User: Which surface does this minibinder cover on its target, a Sll1388-like universal stress protein from Corticium candelabrum?

Target sequence: MYMSGKQQTAGSCDVTVPVQTRNVLVAIDGSEGCKRAFDWYLENMWHSTDTVLLVHIFTLPNLPSYTFTTPATAFVMPIAYQQLLDEEQKKSHEIIKEYEAVLKTSKIPYHTIVKSGAAGETICAIAMENKADAIVMGSRGLGVLRRTFLGSVSDYVLHHAHVSVTVVPSKKK

Starting binder: GKKEYLRQLWKLFEERDRIDDQGKRELEKVYREKGPAGSEELRKIHEKYAKLAEKNNKEIMKLVEEYKRSLQQ

Folding the sequences together gives this model.
């Protein structure tokens, strides 16, 4: 609920306040919670100087270890694993297209980043690398049925990000 | 279909991740507790998990080959 007083140029009439671009990272997946967070950002937080960083993180099982692998099967395993990677990247692009369409129609500048990894850590790293000014995300991802509070990803980001984080709660209706 | 193939493939790689993790933890424990004196136990643990990994590898190979055949016929 912070009211950041935007631009009260006190005493310096000649000082033109530079147009400040704001990089807003919006974390997305295929869930309704992330769609709600994205919609909320556009409706309630967006400013005309924003550039959106659409970020989607996917995960995969780890590559098999060589510790217990025989040479006879080592060649097939990377090829099969690549099929999982290719499919996850394809799904990621399909998810992202819906969000990109909205931003494009709204004429909002954006960049899209797709990476694999632990979602919370990767979101924080991307925010730092791209100099994000804020992070917007949903409160929960899919598959956290036994929890009644923040999902593990949003909890991690809130504790480790060095910029403002907005967590949009799940609606119960 | 392709969706079912990828789902089964994902599960087999998850199984392999668990086999590898469990095996590495058991090897680490013996080495930490016994060092060089545990060499026979290390070899037995390695053999145990190598067999589990080989079974998993064969399941993955079979699934991949079955899927490839379904695409060509």

Expert: The binder's two helices cover a target loop, from Thr59 to Thr70, and the helical stretch that follows, from Ala72 to Glu88. Every structure and binding effect here is a computer prediction, not a measurement. Swaps are always in the binder, and each variant is compared with the baseline, the best design so far.

User: What happens with Tyr5 to Ile plus Phe13 to Met? Tyr5 hydrogen-bonds to the target's Gln83, while Phe13 sits among its Pro61, Pro64, Met77, Ala80, Tyr81 and Leu84.

Expert: The pair is predicted to weaken binding greatly. No reliable bound arrangement emerges, so the new contacts are unknown. Losing either aromatic ring could be responsible.

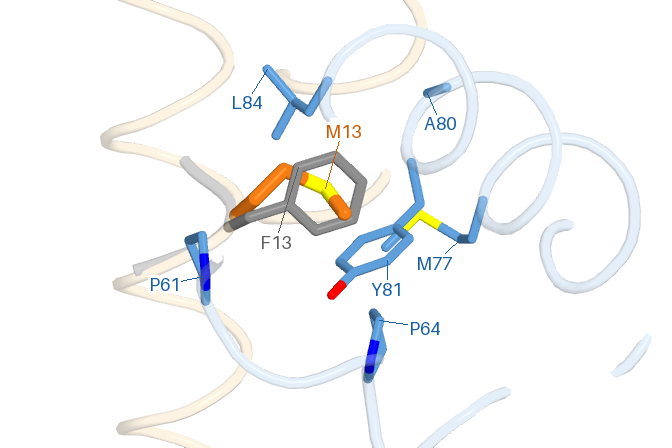
Phe13 to Met, overlaid on the earlier pose near Pro61, Met77 and Tyr81, with the old side chain gray, the new one orange and target residues blue. Throughout, dashed lines are the polar contacts of just the one model drawn; the text counts only contacts that most of the models share.

User: How about Leu9 to Thr with Arg16 to His? Leu9 touches the target's Ala80 and Leu84; Arg16 rests on Pro64 and hydrogen-bonds to Thr69 and the Ser65 backbone.

Expert: Predicted binding is about the same. Thr9 keeps only Leu84. His16 gives up Thr69, retains the other partners and adds the target's Met77, so gains may offset losses.

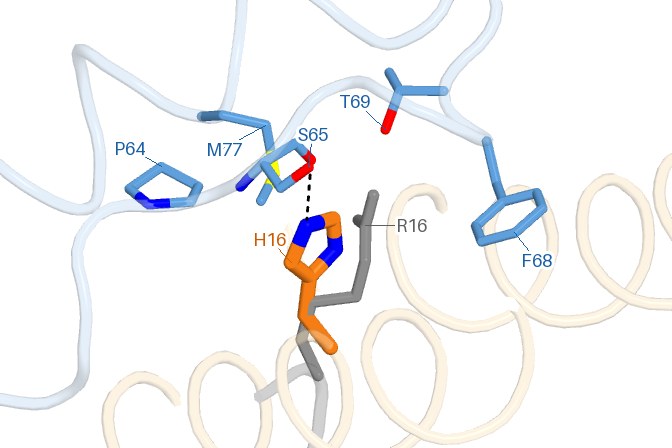
Arg16 to His, with the target's Pro64, Ser65, Thr69 and Met77.

User: And Leu9 to Phe alone, at that contact with the target's Ala80 and Leu84?

Expert: This is predicted to destabilize the complex severely, leaving no trustworthy placement for the binder. The space against the target helix is probably too tight for a rigid ring.

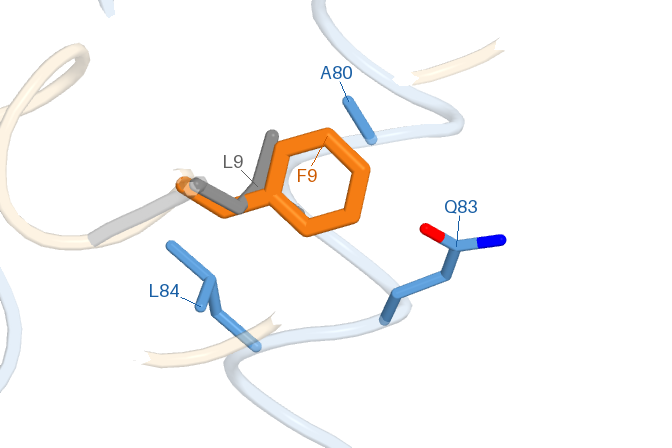
Leu9 to Phe, with the target's Ala80, Gln83 and Leu84.

User: Suppose the same Leu9 goes to Val, alongside Ile19 to Met. Ile19 has no consistent target partner.

Expert: Binding is predicted to hold steady. Val9 still reaches the target's Ala80 and Leu84, and Met19 makes no lasting contact. Position 9 seems to accept shrinking more readily than enlargement.

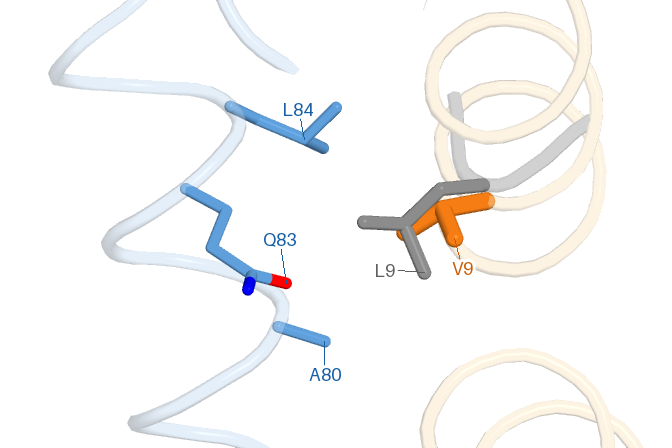
Leu9 to Val, with the target's Ala80, Gln83 and Leu84.

User: Leu6 lies against the target's Glu87. What does Leu6 to Gln do?

Expert: It is predicted to diminish binding. Gln6 still touches Glu87, so the contacts alone don't explain it. A polar amide may be less suited to covering the nonpolar stem of that side chain.

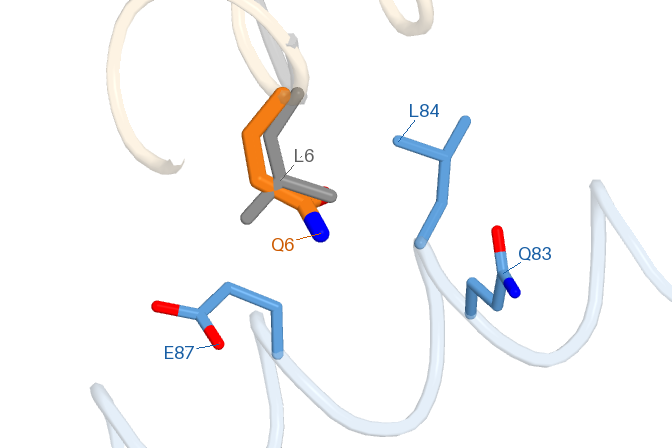
Leu6 to Gln, with the target's Gln83, Leu84 and Glu87.

User: What about Arg16 to Val with His46 to Phe? Arg16 engages the target's Pro64, Ser65 and Thr69; His46, on the second helix, touches Phe68 and hydrogen-bonds to the Thr67 backbone.

Expert: The variant is predicted to bind far worse, and its position on the target is uncertain. Neither new side chain can hydrogen-bond to the loop, a plausible cause, though their effects can't be separated.

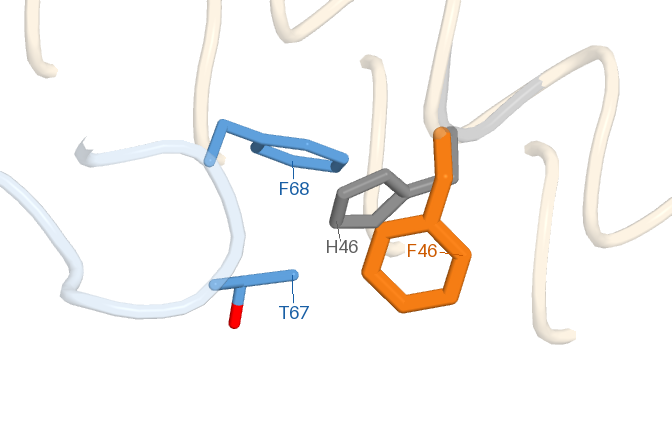
His46 to Phe, overlaid on the earlier pose beside the target's Thr67 and Phe68.

User: Take Asp20 to Ala and Ile60 to Leu. Asp20 hydrogen-bonds to the target's Ser65 backbone, and Ile60 leans on Met77.

Expert: Together they are predicted to diminish binding sharply, with no dependable model of the complex. Alanine cannot make the side-chain hydrogen bond, but leucine's different branching could also matter.

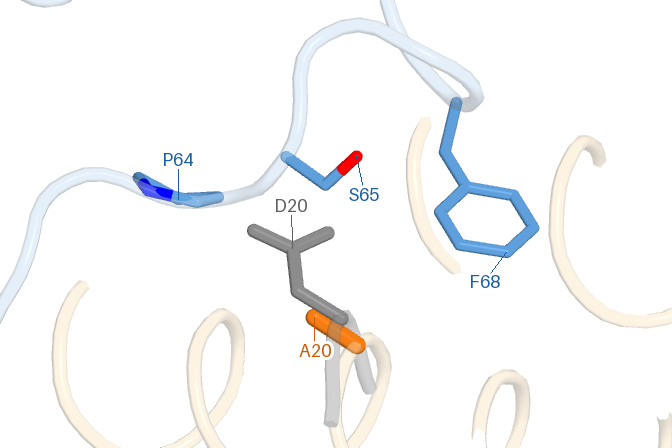
Asp20 to Ala, with the target's Pro64, Ser65 and Phe68.

User: And Lys24 to Glu with Asn57 to Val? Lys24 hydrogen-bonds to the target's Ser65; Asn57 does so to Thr73 and also touches Met77.

Expert: These are predicted to strengthen binding, and both enter the baseline. Glu24 hydrogen-bonds to the target's Ser65 and Thr67 and rests against Thr67 and Phe68. Val57 drops the hydrogen bond but stays against Thr73 and Met77. A carboxylate suits the loop's hydroxyls and valine suits the greasy helix face, so either swap may contribute.

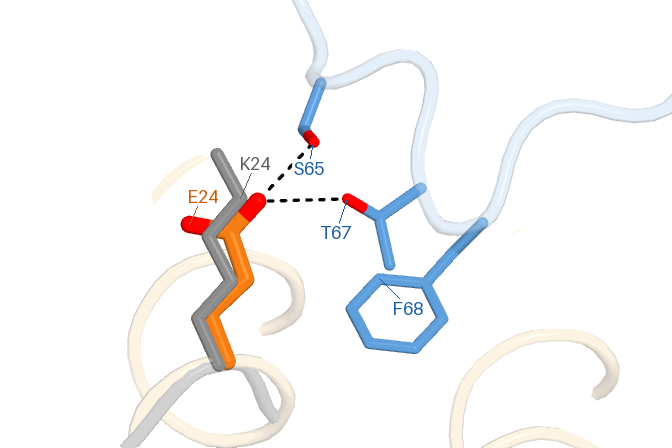
Lys24 to Glu, with the target's Ser65, Thr67 and Phe68.

User: Val64, on the binder's second helix, only grazes the target's Ala80. What comes of Val64 to Met?

Expert: It is predicted to boost binding, so Met64 joins the baseline. It settles against the target's Ile79 and Ala80, probably because a longer, flexible side chain spans a gap that valine leaves open. Other contacts adjust too, with the binder's Arg16 now hydrogen-bonding to the target's Phe68 backbone.

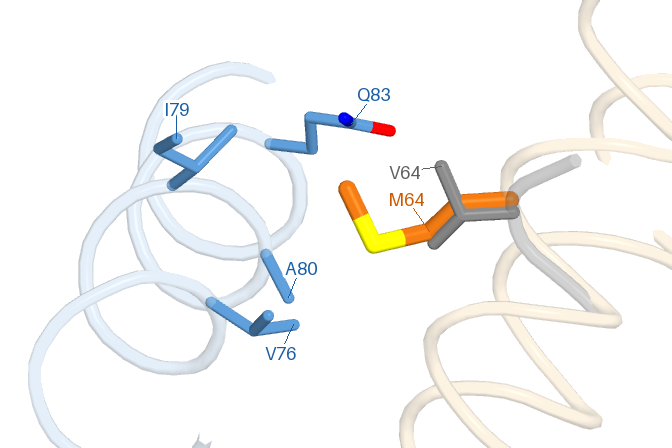
Val64 to Met, with the target's Val76, Ile79, Ala80 and Gln83.

User: What of His46 to Gln? The histidine touches the target's Thr67 and Phe68 and hydrogen-bonds to the Thr67 backbone.

Expert: Little change in binding is predicted, and His46 stays. Gln46 preserves the backbone bond and the Phe68 contact, suggesting that an amide can do the ring's job.

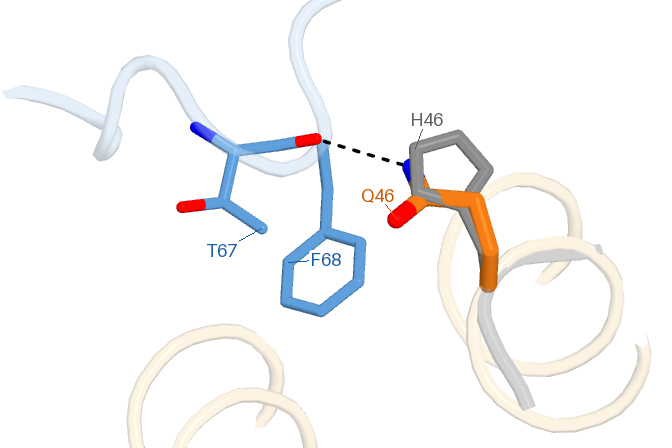
His46 to Gln, with the target's Thr67 and Phe68.

User: Consider Arg16 to Trp with Asn56 to Phe. Arg16 now touches the target's Pro64 and Met77 and hydrogen-bonds to Thr73 and the Phe68 backbone; Asn56 just brushes Met77.

Expert: This variant is predicted to bind worse. Trp16 lies against the target's Pro64, Thr73 and Met77 without those hydrogen bonds, and Phe56 finds no steady partner. The binder's Val57 and Ile60 lose Met77, so added bulk may disturb neighboring packing.

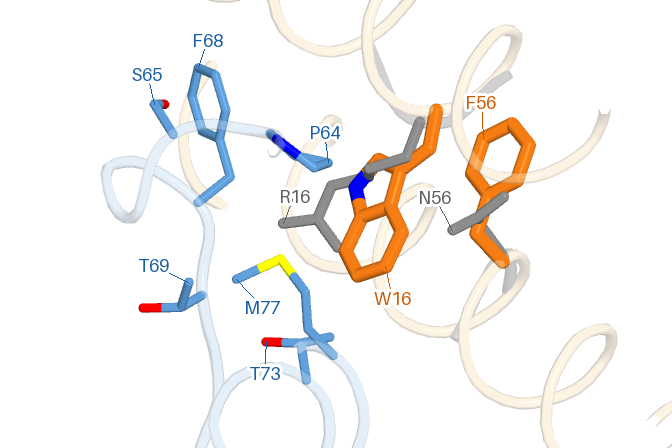
Arg16 to Trp and Asn56 to Phe, with the target's Pro64, Phe68, Thr73 and Met77.

User: And that same Arg16 to Asp, with Trp10 to Arg? Trp10 covers the target's Thr59, Leu60, Pro61, Leu84 and Glu88.

Expert: The combination is predicted to destabilize the complex considerably. Arg10 gains a salt bridge with the target's Glu88 and a hydrogen bond to the Thr59 backbone, but loses Leu60. Asp16 keeps only Met77. The new polar links apparently cannot repay the combined loss of tryptophan's broad face and arginine's reach.

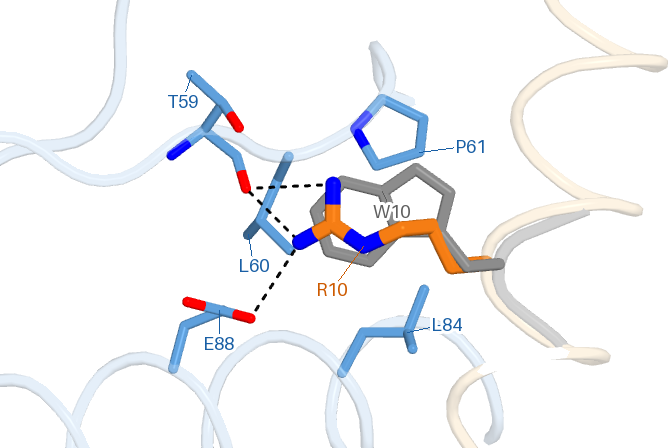
Trp10 to Arg, with the target's Thr59, Leu60, Pro61, Leu84 and Glu88.

User: How does Asp20 to Ile fare? The aspartate touches the target's Ser65 and Phe68 and hydrogen-bonds to the Ser65 backbone.

Expert: It is predicted to weaken binding greatly. Ile20 touches the same residues but cannot make the bond, and the binder's Arg16 loses its links to the target's Pro64, Phe68 and Thr73. This isolated swap suggests that Asp20 helps organize the contacts along the loop.

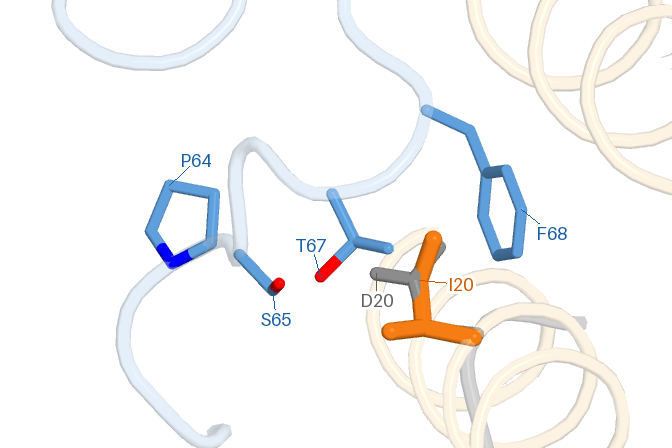
Asp20 to Ile, with the target's Pro64, Ser65, Thr67 and Phe68.

User: Asp17 hydrogen-bonds to the target's Asn62. What about Asp17 to Asn?

Expert: Predicted binding is essentially unchanged. Asn17 stays against Asn62 and hydrogen-bonds to its backbone, so the negative charge seems dispensable here.

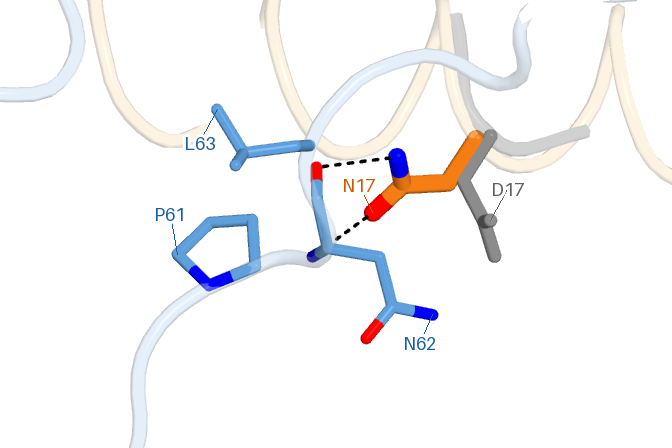
Asp17 to Asn, with the target's Pro61, Asn62 and Leu63.

User: And Leu6 to Phe? In this baseline, Leu6 touches the target's Gln83, Leu84 and Glu87.

Expert: The variant is predicted to bind about as well. Phe6 covers the same residues. Given the glutamine result, nonpolar character probably matters more here than exact shape.

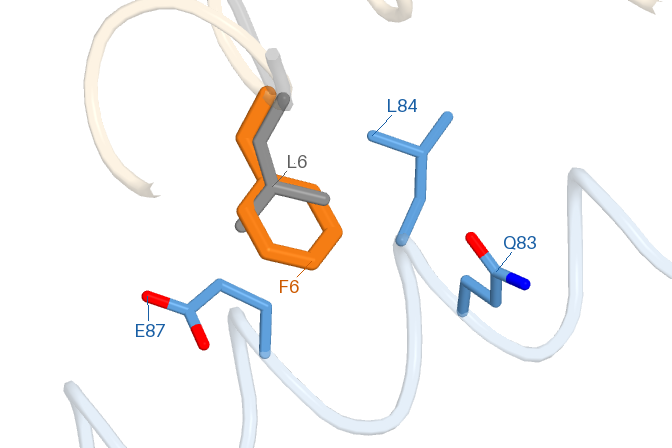
Leu6 to Phe, with the target's Gln83, Leu84 and Glu87.

User: What about Phe13 to Trp with Asp20 to Met? Phe13 nestles among the target's Pro61, Met77, Ala80, Tyr81 and Leu84, and Asp20 holds the Ser65 backbone.

Expert: They are predicted to diminish binding steeply. The binder shifts, with Trp13 trading the target's Pro61 for Pro64 and a hydrogen bond to the Asn62 backbone. Met20 touches Ser65 and Phe68 without hydrogen bonding. Since replacing Asp20 alone is already costly in the predictions, tryptophan's share is unclear.

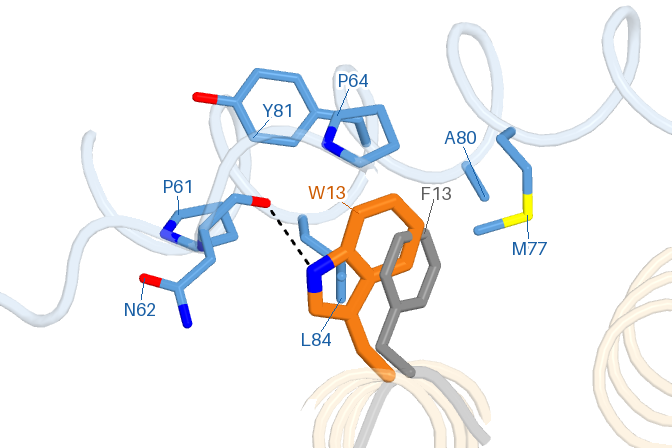
Phe13 to Trp, with the target's Pro61, Asn62, Pro64, Met77 and Tyr81.

User: Suppose Phe13 goes to Leu in that pocket, while Tyr5, hydrogen-bonded to the target's Gln83, goes to Phe.

Expert: That is predicted to weaken binding. Phe5 still touches Gln83 but lacks the bonding hydroxyl. Leu13 keeps the target's Pro61, Met77 and Leu84, yet misses Ala80 and Tyr81. Either loss could contribute.

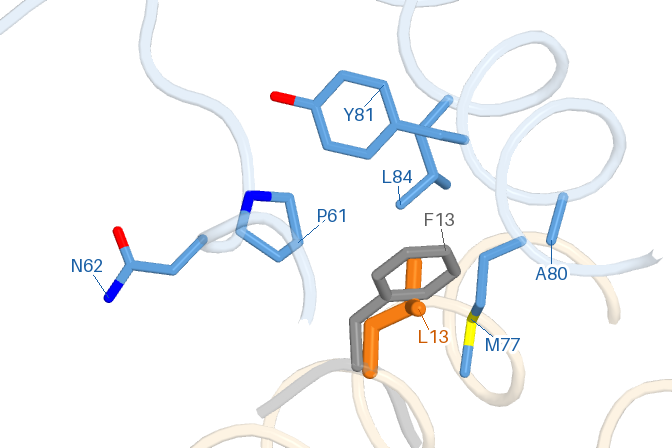
Phe13 to Leu, with the target's Pro61, Met77, Ala80, Tyr81 and Leu84.

User: And Phe13 to Val by itself, among those same target residues?

Expert: It is predicted to bind worse. Val13 likewise keeps the target's Pro61, Met77 and Leu84 while losing Ala80 and Tyr81. With no accompanying swap, the likely explanation is an underfilled pocket.

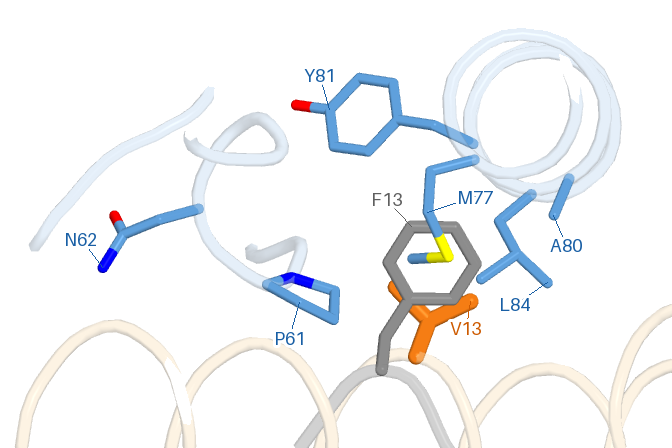
Phe13 to Val, with the target's Pro61, Met77, Ala80, Tyr81 and Leu84.

User: Which design comes out best overall?

Expert: The one carrying Lys24 to Glu, Asn57 to Val and Val64 to Met. It is predicted to bind far better than the start, with a confidently modelled interface.

Final binder: GKKEYLRQLWKLFEERDRIDDQGERELEKVYREKGPAGSEELRKIHEKYAKLAEKNVKEIMKLMEEYKRSLQQ

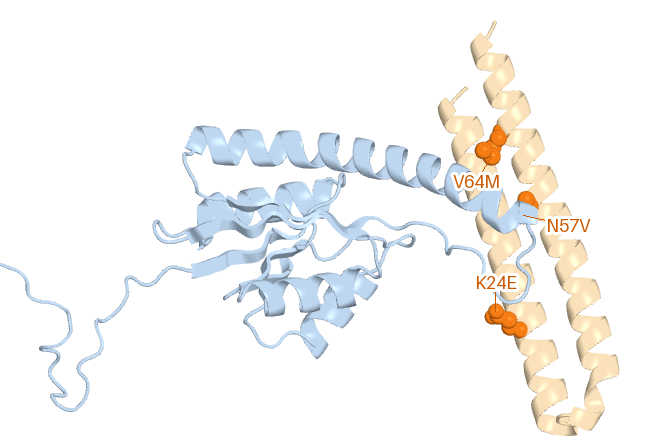
The final complex, with the target pale blue, the binder pale orange and the side chains that differ from the start as orange spheres.

User: What does this target want from a binder?

Expert: The predictions favor nonpolar packing on the target's helix and hydrogen bonds along its loop. The binder's Trp10 and Phe13 bridge the two around the target's Pro61 and Leu84, and position 13 does best with phenylalanine among the residues tried. Position 6 suits leucine or phenylalanine, while position 9 suits a modest side chain such as leucine or valine. On the binder's second helix, Val57, Ile60, Met61 and Met64 cover the target from Ala72 to Ala80, with methionine's reach favored at 64.

Along the loop, the predictions favor Asp20 at the target's Ser65 backbone, supported by the binder's Arg16 and Glu24, although Glu24 is never tested apart from Val57. Binder positions 17 and 46 tolerate amides that keep a hydrogen bond, while Leu27 and Tyr49 rest against the target's Phe68.

The changes to avoid, on these predictions, are a nonpolar residue at binder position 20, a bulky ring at 9, glutamine at 6 and a small side chain at 13. Removing Trp10 or the hydrogen bonding at 16 and 46 also looks risky, though that evidence comes only from paired swaps.